A nanobody against the rice protein Os07g0647600

The starting design is a 120-residue nanobody that sets its three CDRs and part of its framework against a loop and neighbouring strands and helices of Os07g0647600, from Oryza sativa subsp. japonica. The structures and binding effects described here, however plausible, are computed rather than measured.

Target sequence: MSQTQCSKVVRGRGRNKRKWTADEDEELVKALCEVSLDPRFKVEGGGFKNCYSQGIENILAQRLPGRGIRSSPHVDSRLKVLKRKYYAIKDMLALPRFSWDGMRKMIQCEKELYDAHCKDHPRAKSLYGIPFPYFDTFDVIYGKDRTGREEEELSAPW

Starting nanobody: QVQLQESGGGLVQPGGSLRLSCAASGLIYSFKAASWYRQAPGKERELVATTDGSNTAAQYADSVKGRFTISRDNAKNTVSLQMNSLKPEDTAVYYCNLWRKTPRYSPDYWGQGTQVTVSS

Modelled complex:
């Protein structure tokens, strides 16, 4: 049929959320990194063309055959979840007495401060003591526009 | 290393105000966080307020929100705590703290404390 590229994929039940395994997440993030470096999926001024998740679907079909992972809704939805975790962690790392434990791949802070933060920031919930191994990869891909403070901190005496 | 000296404590009636000040012997801009903690007799030391290097992100204990304000002046090497609407349960020794994110050793530096007593 004539509708093949970035256009429609009809899901039978659009509200069912696919559960992602650890190996699927790992391959998704690798594919995201590869696409982020590919000029075919970039727009001028930065960012991604609307079809970048189709590129990810194609990579995952090769590396994880038979899983039925589609660009929409599966790749789009899962990347949204992972990006939200990344930004929640990034925001916490700008706060006083929060730091990143690079060995354990998790936030390090006093529990009371974390709990207080979560009262006003529900997207930060379920991150205390939980690894997010993709933080560095996401920081390379998404970190430059809104995180100049972190680059200043690395280059400043403090 | 930096030395911290608190001042401004004392005896005050309920509903009154005090301003605590913490003077540092060295430059404080290299510390990621400046904080006030307090310890009442028989209780564990607790965080009262903490702020970042530019005073853009402060956090407060629920018990003092809306009544206390932390501020940090890197040029003057001081940390302050404005305490309004004081209550008897605010009675404690208040400690100034500077926190440095460093992997080499303890990140915390502490003052000796200043007594705040709220009683009628």
């Amino acid at each position: 049929m004539s509708q093949t590229q970035c256009s429609k994929v009809v899901r039978g039940r659009g509200r069912n959320k696919r559960k992602w395994t650890a190996d699927e997440d790992e391959e998704l993030v690798k594919a995201l990194c590869e696409v982020s470096l590919d000029p075919r999926f970039k727009v001028e001024g930065g960012g991604f063309k609307n079809c970048y998740s189709q590129g990810i679907e194609n990579i995952l079909a090769q590396r994880l055959p038979g899983r039925g992972i589609r660009s929409s809704p599966h790749v789009d939805s899962r990347l949204k979840v992972l990006k939200r975790k990344y930004y929640a962690i990034k925001d916490m790392l700008a706060l006083p007495r929060f730091s990143w434990d690079g060995m354990r791949k998790m936030i390090q802070c006093e529990k009371e401060l974390y709990d207080a933060h979560c009262k006003d920031h529900p997207r930060a919930k379920s991150l205390y003591g939980i690894p997010f191994p993709y933080f560095d990869t996401f920081d390379v891909i998404y970190g430059k526009d809104r995180t100049g403070r972190e680059e200043e901190e690395l280059s400043a005496p403090w | 290393q930096v030395q911290l000296q608190e001042s401004g404590g004392g005896l005050v009636q309920p509903g009154g105000s005090l301003r605590l000040s913490c003077a540092a012997s060295g430059l404080i801009y290299s510390f990621k966080a400046a904080s006030w903690y307090r310890q009442a007799p028989g209780k564990e030391r607790e965080l009262v307020a903490t702020t970042d290097g530019s005073n853009t992100a402060a956090q407060y204990a629920d018990s003092v929100k809306g009544r206390f304000t932390i501020s940090r002046d890197n040029a003057k090497n001081t940390v302050s705590l404005q305490m309004n609407s004081l209550k008897p349960e605010d009675t404690a020794v208040y400690y100034c703290n500077l926190w440095r994110k460093t992997p080499r050793y303890s990140p915390d530096y502490w003052g000796q404390g200043t007594q705040v007593t709220v009683s009628s």

Numbering runs sequentially along each chain, not by an antibody scheme. Target R97 sits at the centre, forming a salt bridge with binder D108, hydrogen bonding to binder Y37 and N97, and lying against binder W99. Beside it, target P96 rests on binder A33, T50 and D52, while binder K32 reaches the target backbone. Further out, binder L47 and Q59 cover target L113.

The first candidate combines S35→W and W99→F. In the binder, S35 of CDR1 grazes target R97, and W99 of CDR3 lies against it. When the pair is introduced, predicted binding declines sharply, and no reliable pose emerges. Tryptophan may be too large for the space beside the arginine, though the pair doesn't separate the two effects.

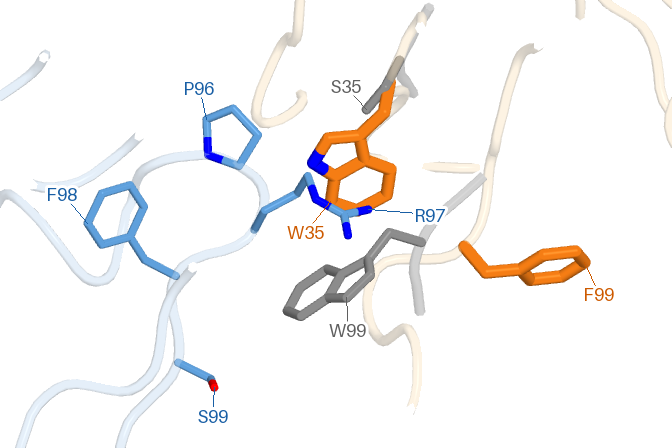
S35→W and W99→F overlaid on the earlier pose, with old side chains gray, new ones orange and target P96 to S99 blue. Only one of the repeated predictions is pictured each time, with dashes for its possible hydrogen bonds; some don't hold up in repeat predictions, and the text doesn't count them.

Next come S30→F and W99→T. S30 in CDR1 brushes P157 and W158 at the target's C terminus, and W99 covers target R97. This variant is predicted to be a far weaker binder than the start. Its placement is uncertain, and either added bulk at 30 or the missing ring at 99 could be responsible.

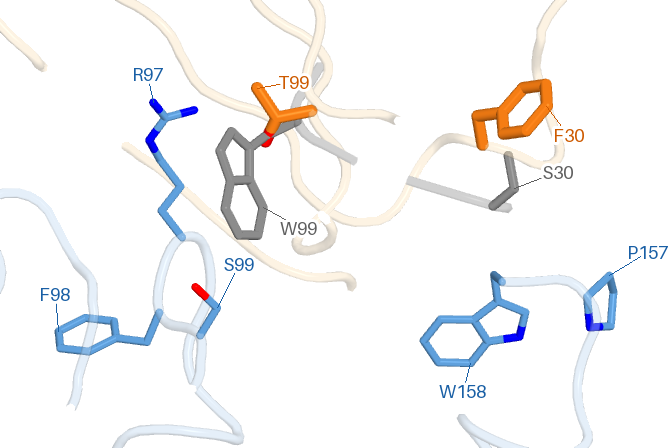
S30→F and W99→T overlaid on the earlier pose, near target R97, P157 and W158.

Y29→M and K101→R replace a CDR1 tyrosine resting on target P157 and a CDR3 lysine resting on target S99. The predicted change in binding is a large decrease. Hydrophobic character and positive charge are both retained, and without a dependable pose the loss goes unexplained.

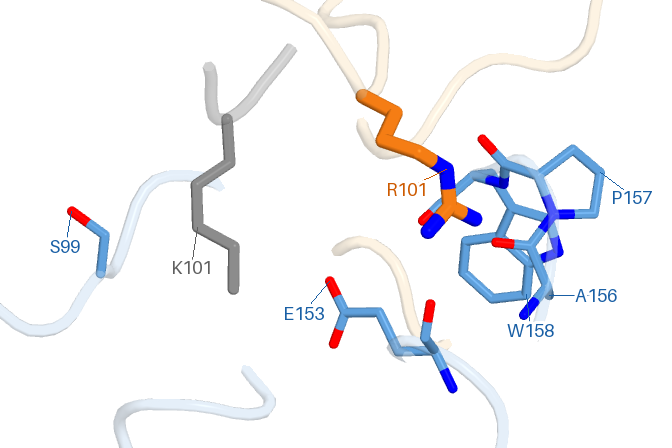
K101→R overlaid on the earlier pose, near target S99, E153 and W158.

Y29→F removes the hydroxyl from that ring on target P157, while T51→S trims a CDR2 residue just touching target P96. With both introduced, modelled binding falls steeply. These small edits leave no convincing pose, so there are no contacts to tell us which matters.

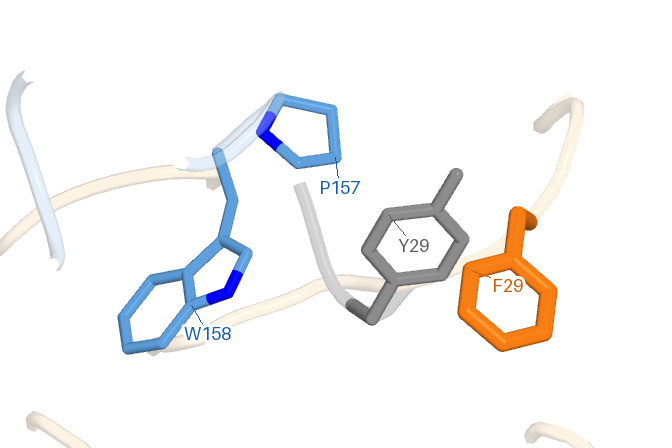
Y29→F overlaid on the earlier pose, beside target P157 and W158.

S30→L alone enlarges the serine near target P157 and W158. The variant is a weaker predicted binder than the start, which remains the best design so far. Again the pose is unresolved. A branched side chain may fit awkwardly beside the target's tail.

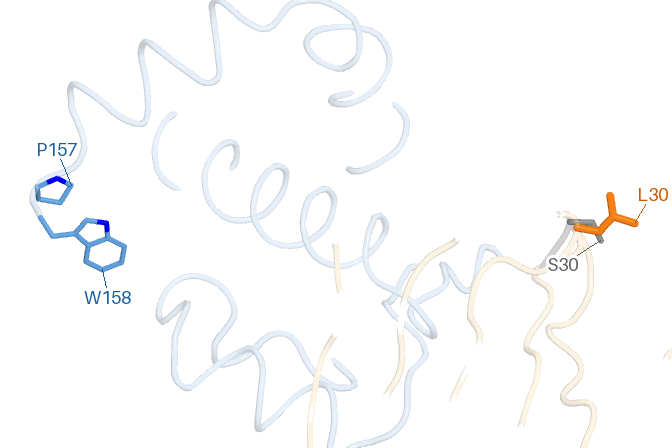
S30→L beside target P157 and W158.

D52→N neutralises the CDR2 aspartate on target P96, and K101→A shortens the lysine on target S99. The computed effect is an increase in binding, and both edits are carried forward. N52 stays on P96 and adds a hydrogen bond to the backbone of target A94, while A101 hardly reaches S99. Binder W99 gains contact with target F98, though binder Y37 loses a hydrogen bond to target E110. An amide can donate to a backbone carbonyl where a carboxylate cannot, which plausibly helps, but the alanine may contribute too.

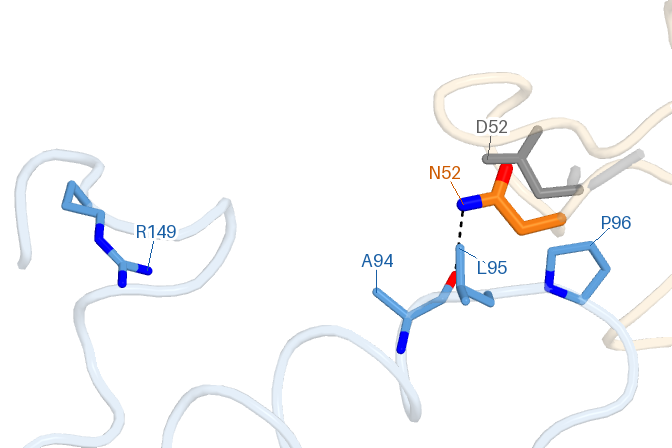
D52→N with target A94, L95, P96 and R149.

T51→E and Q59→W alter CDR2, where the threonine skims target P96 and the glutamine lies on target L113. When they enter the best design so far, predicted binding declines. W59 spreads over target E112, L113 and A116, the bond from binder Y37 to target E110 returns, and E51 remains marginal. A poorly accommodated charge at 51 might outweigh the extra packing, or the tryptophan itself may be unhelpful.

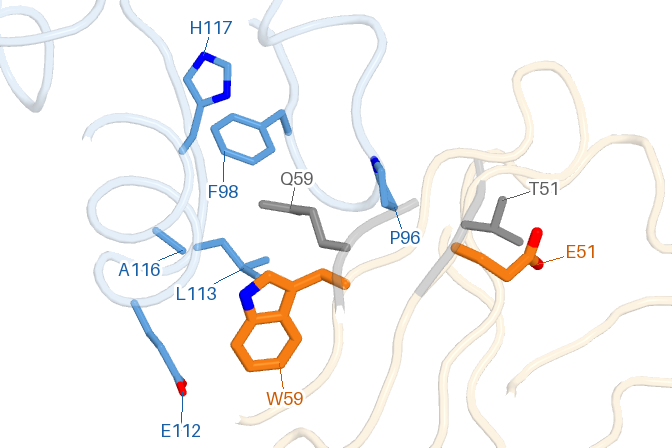
T51→E and Q59→W with target P96, E112, L113 and A116.

W99→L replaces the ring now covering target R97 and F98. The leucine variant is expected to bind more weakly than the best design so far. It keeps R97 but loses F98, and binder N52 loses its backbone hydrogen bond, despite gains at binder K32, Y37 and L47. An aromatic face probably suits the arginine's flat, charged end better than an aliphatic group does.

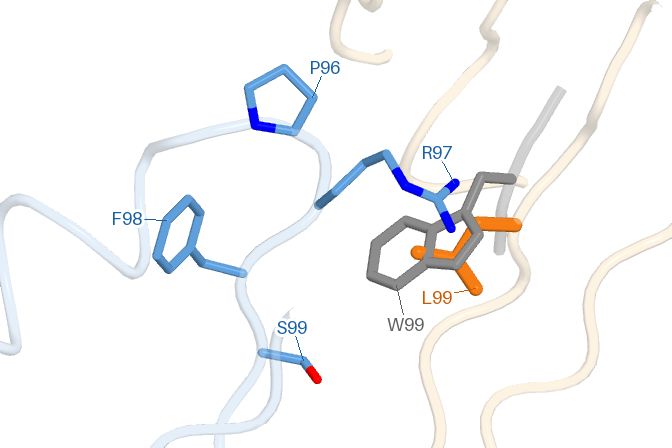
W99→L against target P96 to S99.

T56→S in CDR2 and P107→K in CDR3 change residues with no persistent target contact. The predicted result is an increase in binding, so both are kept. Neither new residue makes a steady contact either, so the interface offers no explanation. Replacing proline might let CDR3 settle differently, but that is conjecture.

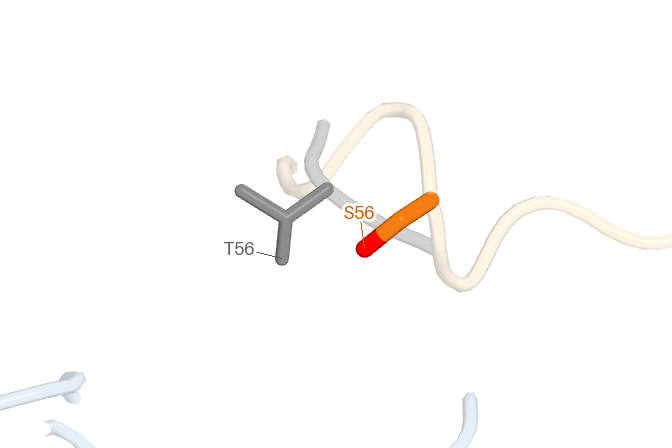
T56→S, with the old binder overlaid on the new pose and no target residue close enough to draw.

S54→Y puts a ring where a CDR2 serine lightly touches target E152. With this edit, modelled binding declines. The tyrosine lies against target E153, and covering an acidic residue that prefers water may cost more than the contact returns.

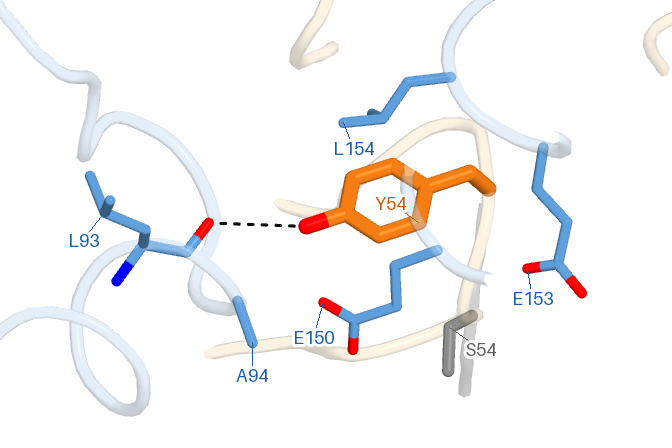
S54→Y near target E150, E153 and L154, with the old binder overlaid on the new pose.

W99→F now comes alone, replacing a tryptophan that spans target R97, F98 and S99. The variant is about level with the best design so far in predicted binding, and is not kept. Phenylalanine holds R97 and S99, and binder Q59 regains target L113. A smaller aromatic ring seems sufficient, which casts suspicion on S35→W in the first candidate, although the background differs.

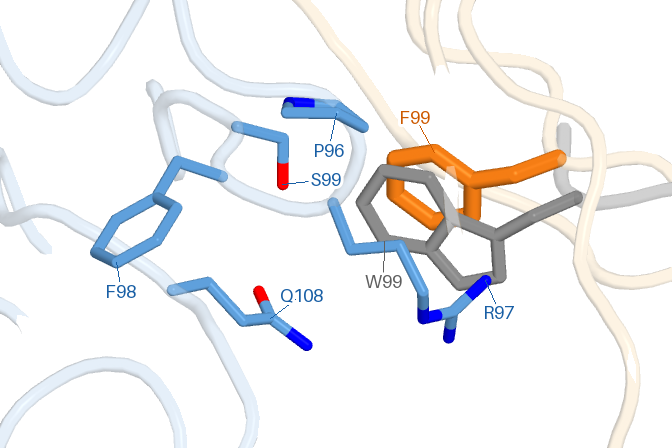
W99→F with target R97, F98, S99 and Q108.

R104→L removes a CDR3 charge that grazes target M103. The predicted change in binding is essentially none, and arginine stays. Leucine finds no lasting partner, while binder Q59 meets target L113 and binder D62 pairs with target K119. The side chain at 104 appears to contribute little.

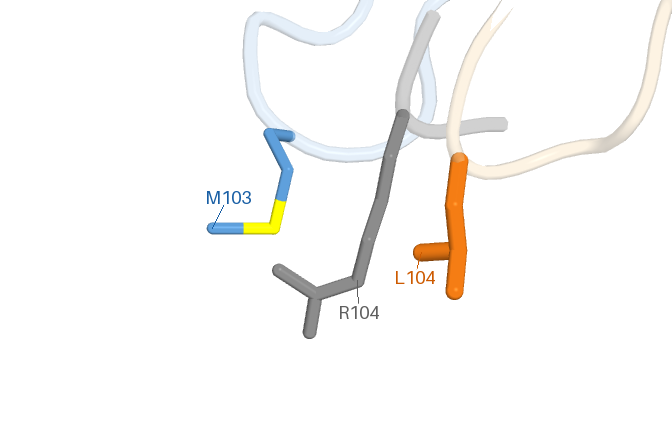
R104→L near target M103.

S35→T adds a methyl group to the serine at the edge of target R97. When it is introduced, computed binding holds steady, and the edit is left behind. Threonine makes fuller contact with the arginine, suggesting room for a methyl but little reward for it.

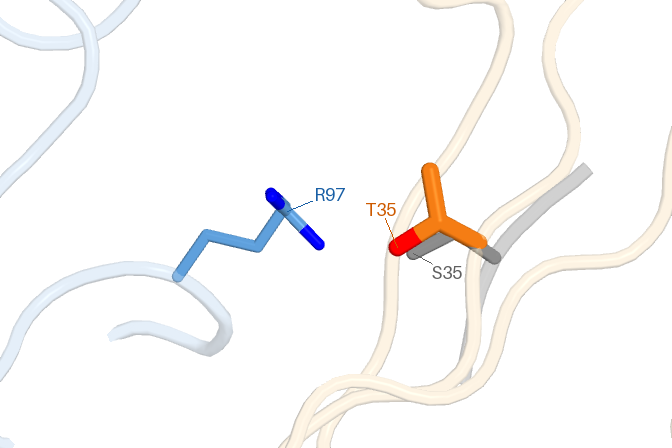
S35→T beside target R97.

S35→Y puts a ring at that same spot by target R97, while S106→N changes a CDR3 serine brushing target Q108. This variant is predicted to bind far more weakly than the best design so far, and cannot be placed reliably. Both candidates with a large ring at 35 fare badly, which suggests crowding, although each carries a second edit.

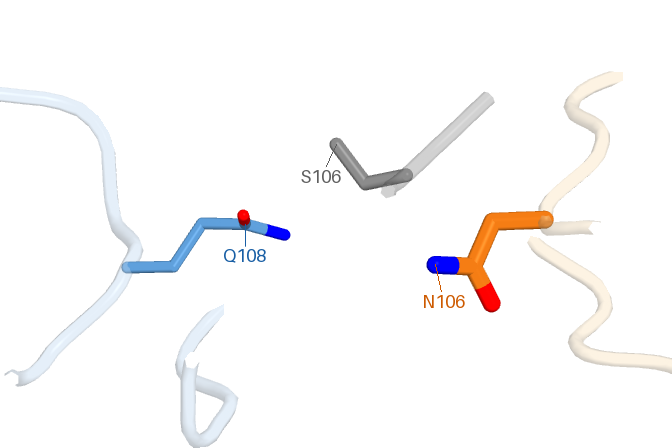
S106→N overlaid on the earlier pose, near target Q108.

Y29→D and Y105→N replace tyrosines that now only skim target W158 and Q108, respectively. The modelled change in binding is negligible, and neither is kept. The pose shifts: N105 makes a backbone hydrogen bond to target Q108, D29 has no steady partner, and binder L27, R72 and L98 come away from target W158. Gains and losses may cancel, and tyrosine at 29 seems dispensable in this background.

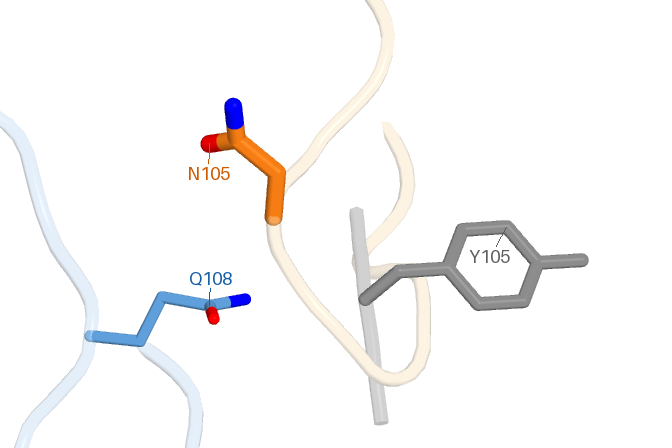
Y105→N beside target Q108.

S106→T adds a methyl to the serine just touching target Q108. With it in the best design so far, predicted binding improves, and the edit is carried forward. Threonine only brushes target S99 and Q108, which hardly accounts for the gain. Its branched side chain may steady CDR3.

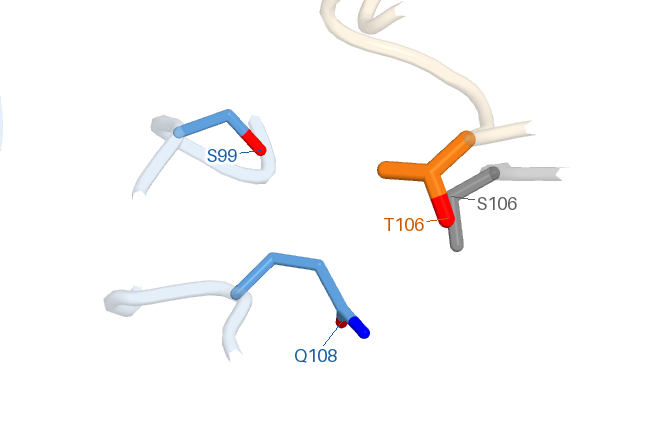
S106→T near target S99 and Q108.

K32→M removes the amine that hydrogen bonds to the backbone of target L93, L95 and F98, and T102→F enlarges a CDR3 residue grazing target W100. The variant is a far weaker predicted binder than the best design so far. It adopts a different pose, with M32 just reaching target L37 and F102 against target I141. Methionine cannot replace those hydrogen bonds, so a lost anchor is the likely cause, though the phenylalanine may share the blame.

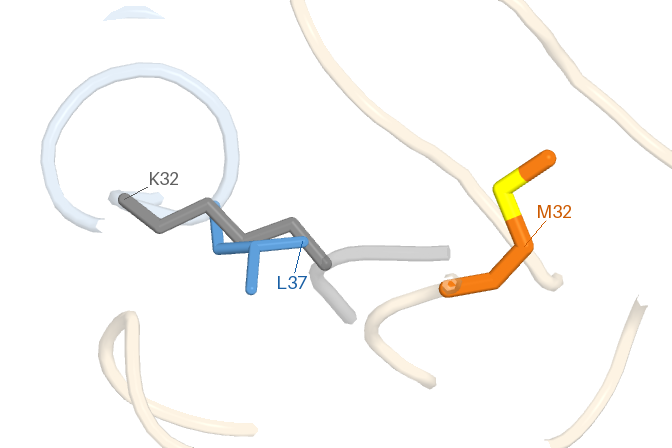
K32→M near target L37, with the old binder overlaid on the new pose.

S30→M lengthens the serine skimming target P157 and W158. The predicted effect on binding is about nil, so serine stays. Methionine makes no steady contact; binder A33 gains target R97, while binder A24, L27 and L98 lose target W158. Its flexible chain may move aside more easily than leucine or phenylalanine, although those were tried in the starting design.

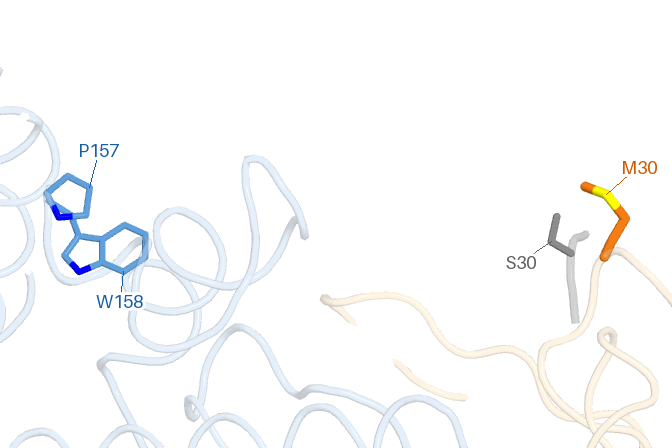
S30→M near target P157 and W158.

The best design overall is the S106→T candidate, which also carries D52→N, T56→S, K101→A and P107→K. It is predicted to bind far better than the start, with moderate confidence in the modelled interface.

Final nanobody: QVQLQESGGGLVQPGGSLRLSCAASGLIYSFKAASWYRQAPGKERELVATTNGSNSAAQYADSVKGRFTISRDNAKNTVSLQMNSLKPEDTAVYYCNLWRATPRYTKDYWGQGTQVTVSS

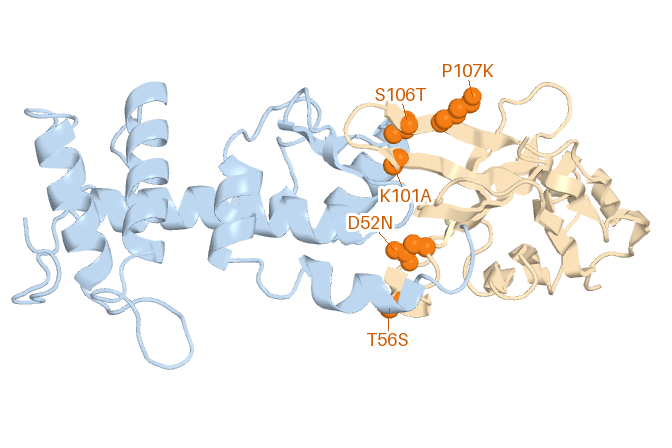
The final complex, with the target pale blue, the binder pale orange and side chains that differ from the start as orange spheres.

The predictions favor a binder built around target P96 and R97. The arginine takes an acidic partner at binder D108, hydrogen bonds from binder Y37 and N97, and an aromatic ring at binder 99, either tryptophan or phenylalanine. The proline rests on the compact binder residues A33, T50 and N52, and the surrounding target backbone takes hydrogen bonds from binder K32 and N52. At the edges, binder L47 covers target L113, and binder P103 pairs backbone to backbone with target G102. Target W158 nestles among binder A24, L27, N77 and L98 and bonds to the backbone of binder F31, though some of that packing can go at little predicted cost.

Away from the main contacts, the predictions favor threonine at binder 106 and, as a pair, serine at 56 and lysine at 107. They argue against leucine at binder 30 or 99 and tyrosine at 54, and, on the evidence of paired edits, against large rings at 35 or losing the lysine at 32. Bulk added at the rim brings no predicted gain here, so the better prospect is to preserve the polar anchors and the aromatic face on target R97 while making modest changes in the loops around them.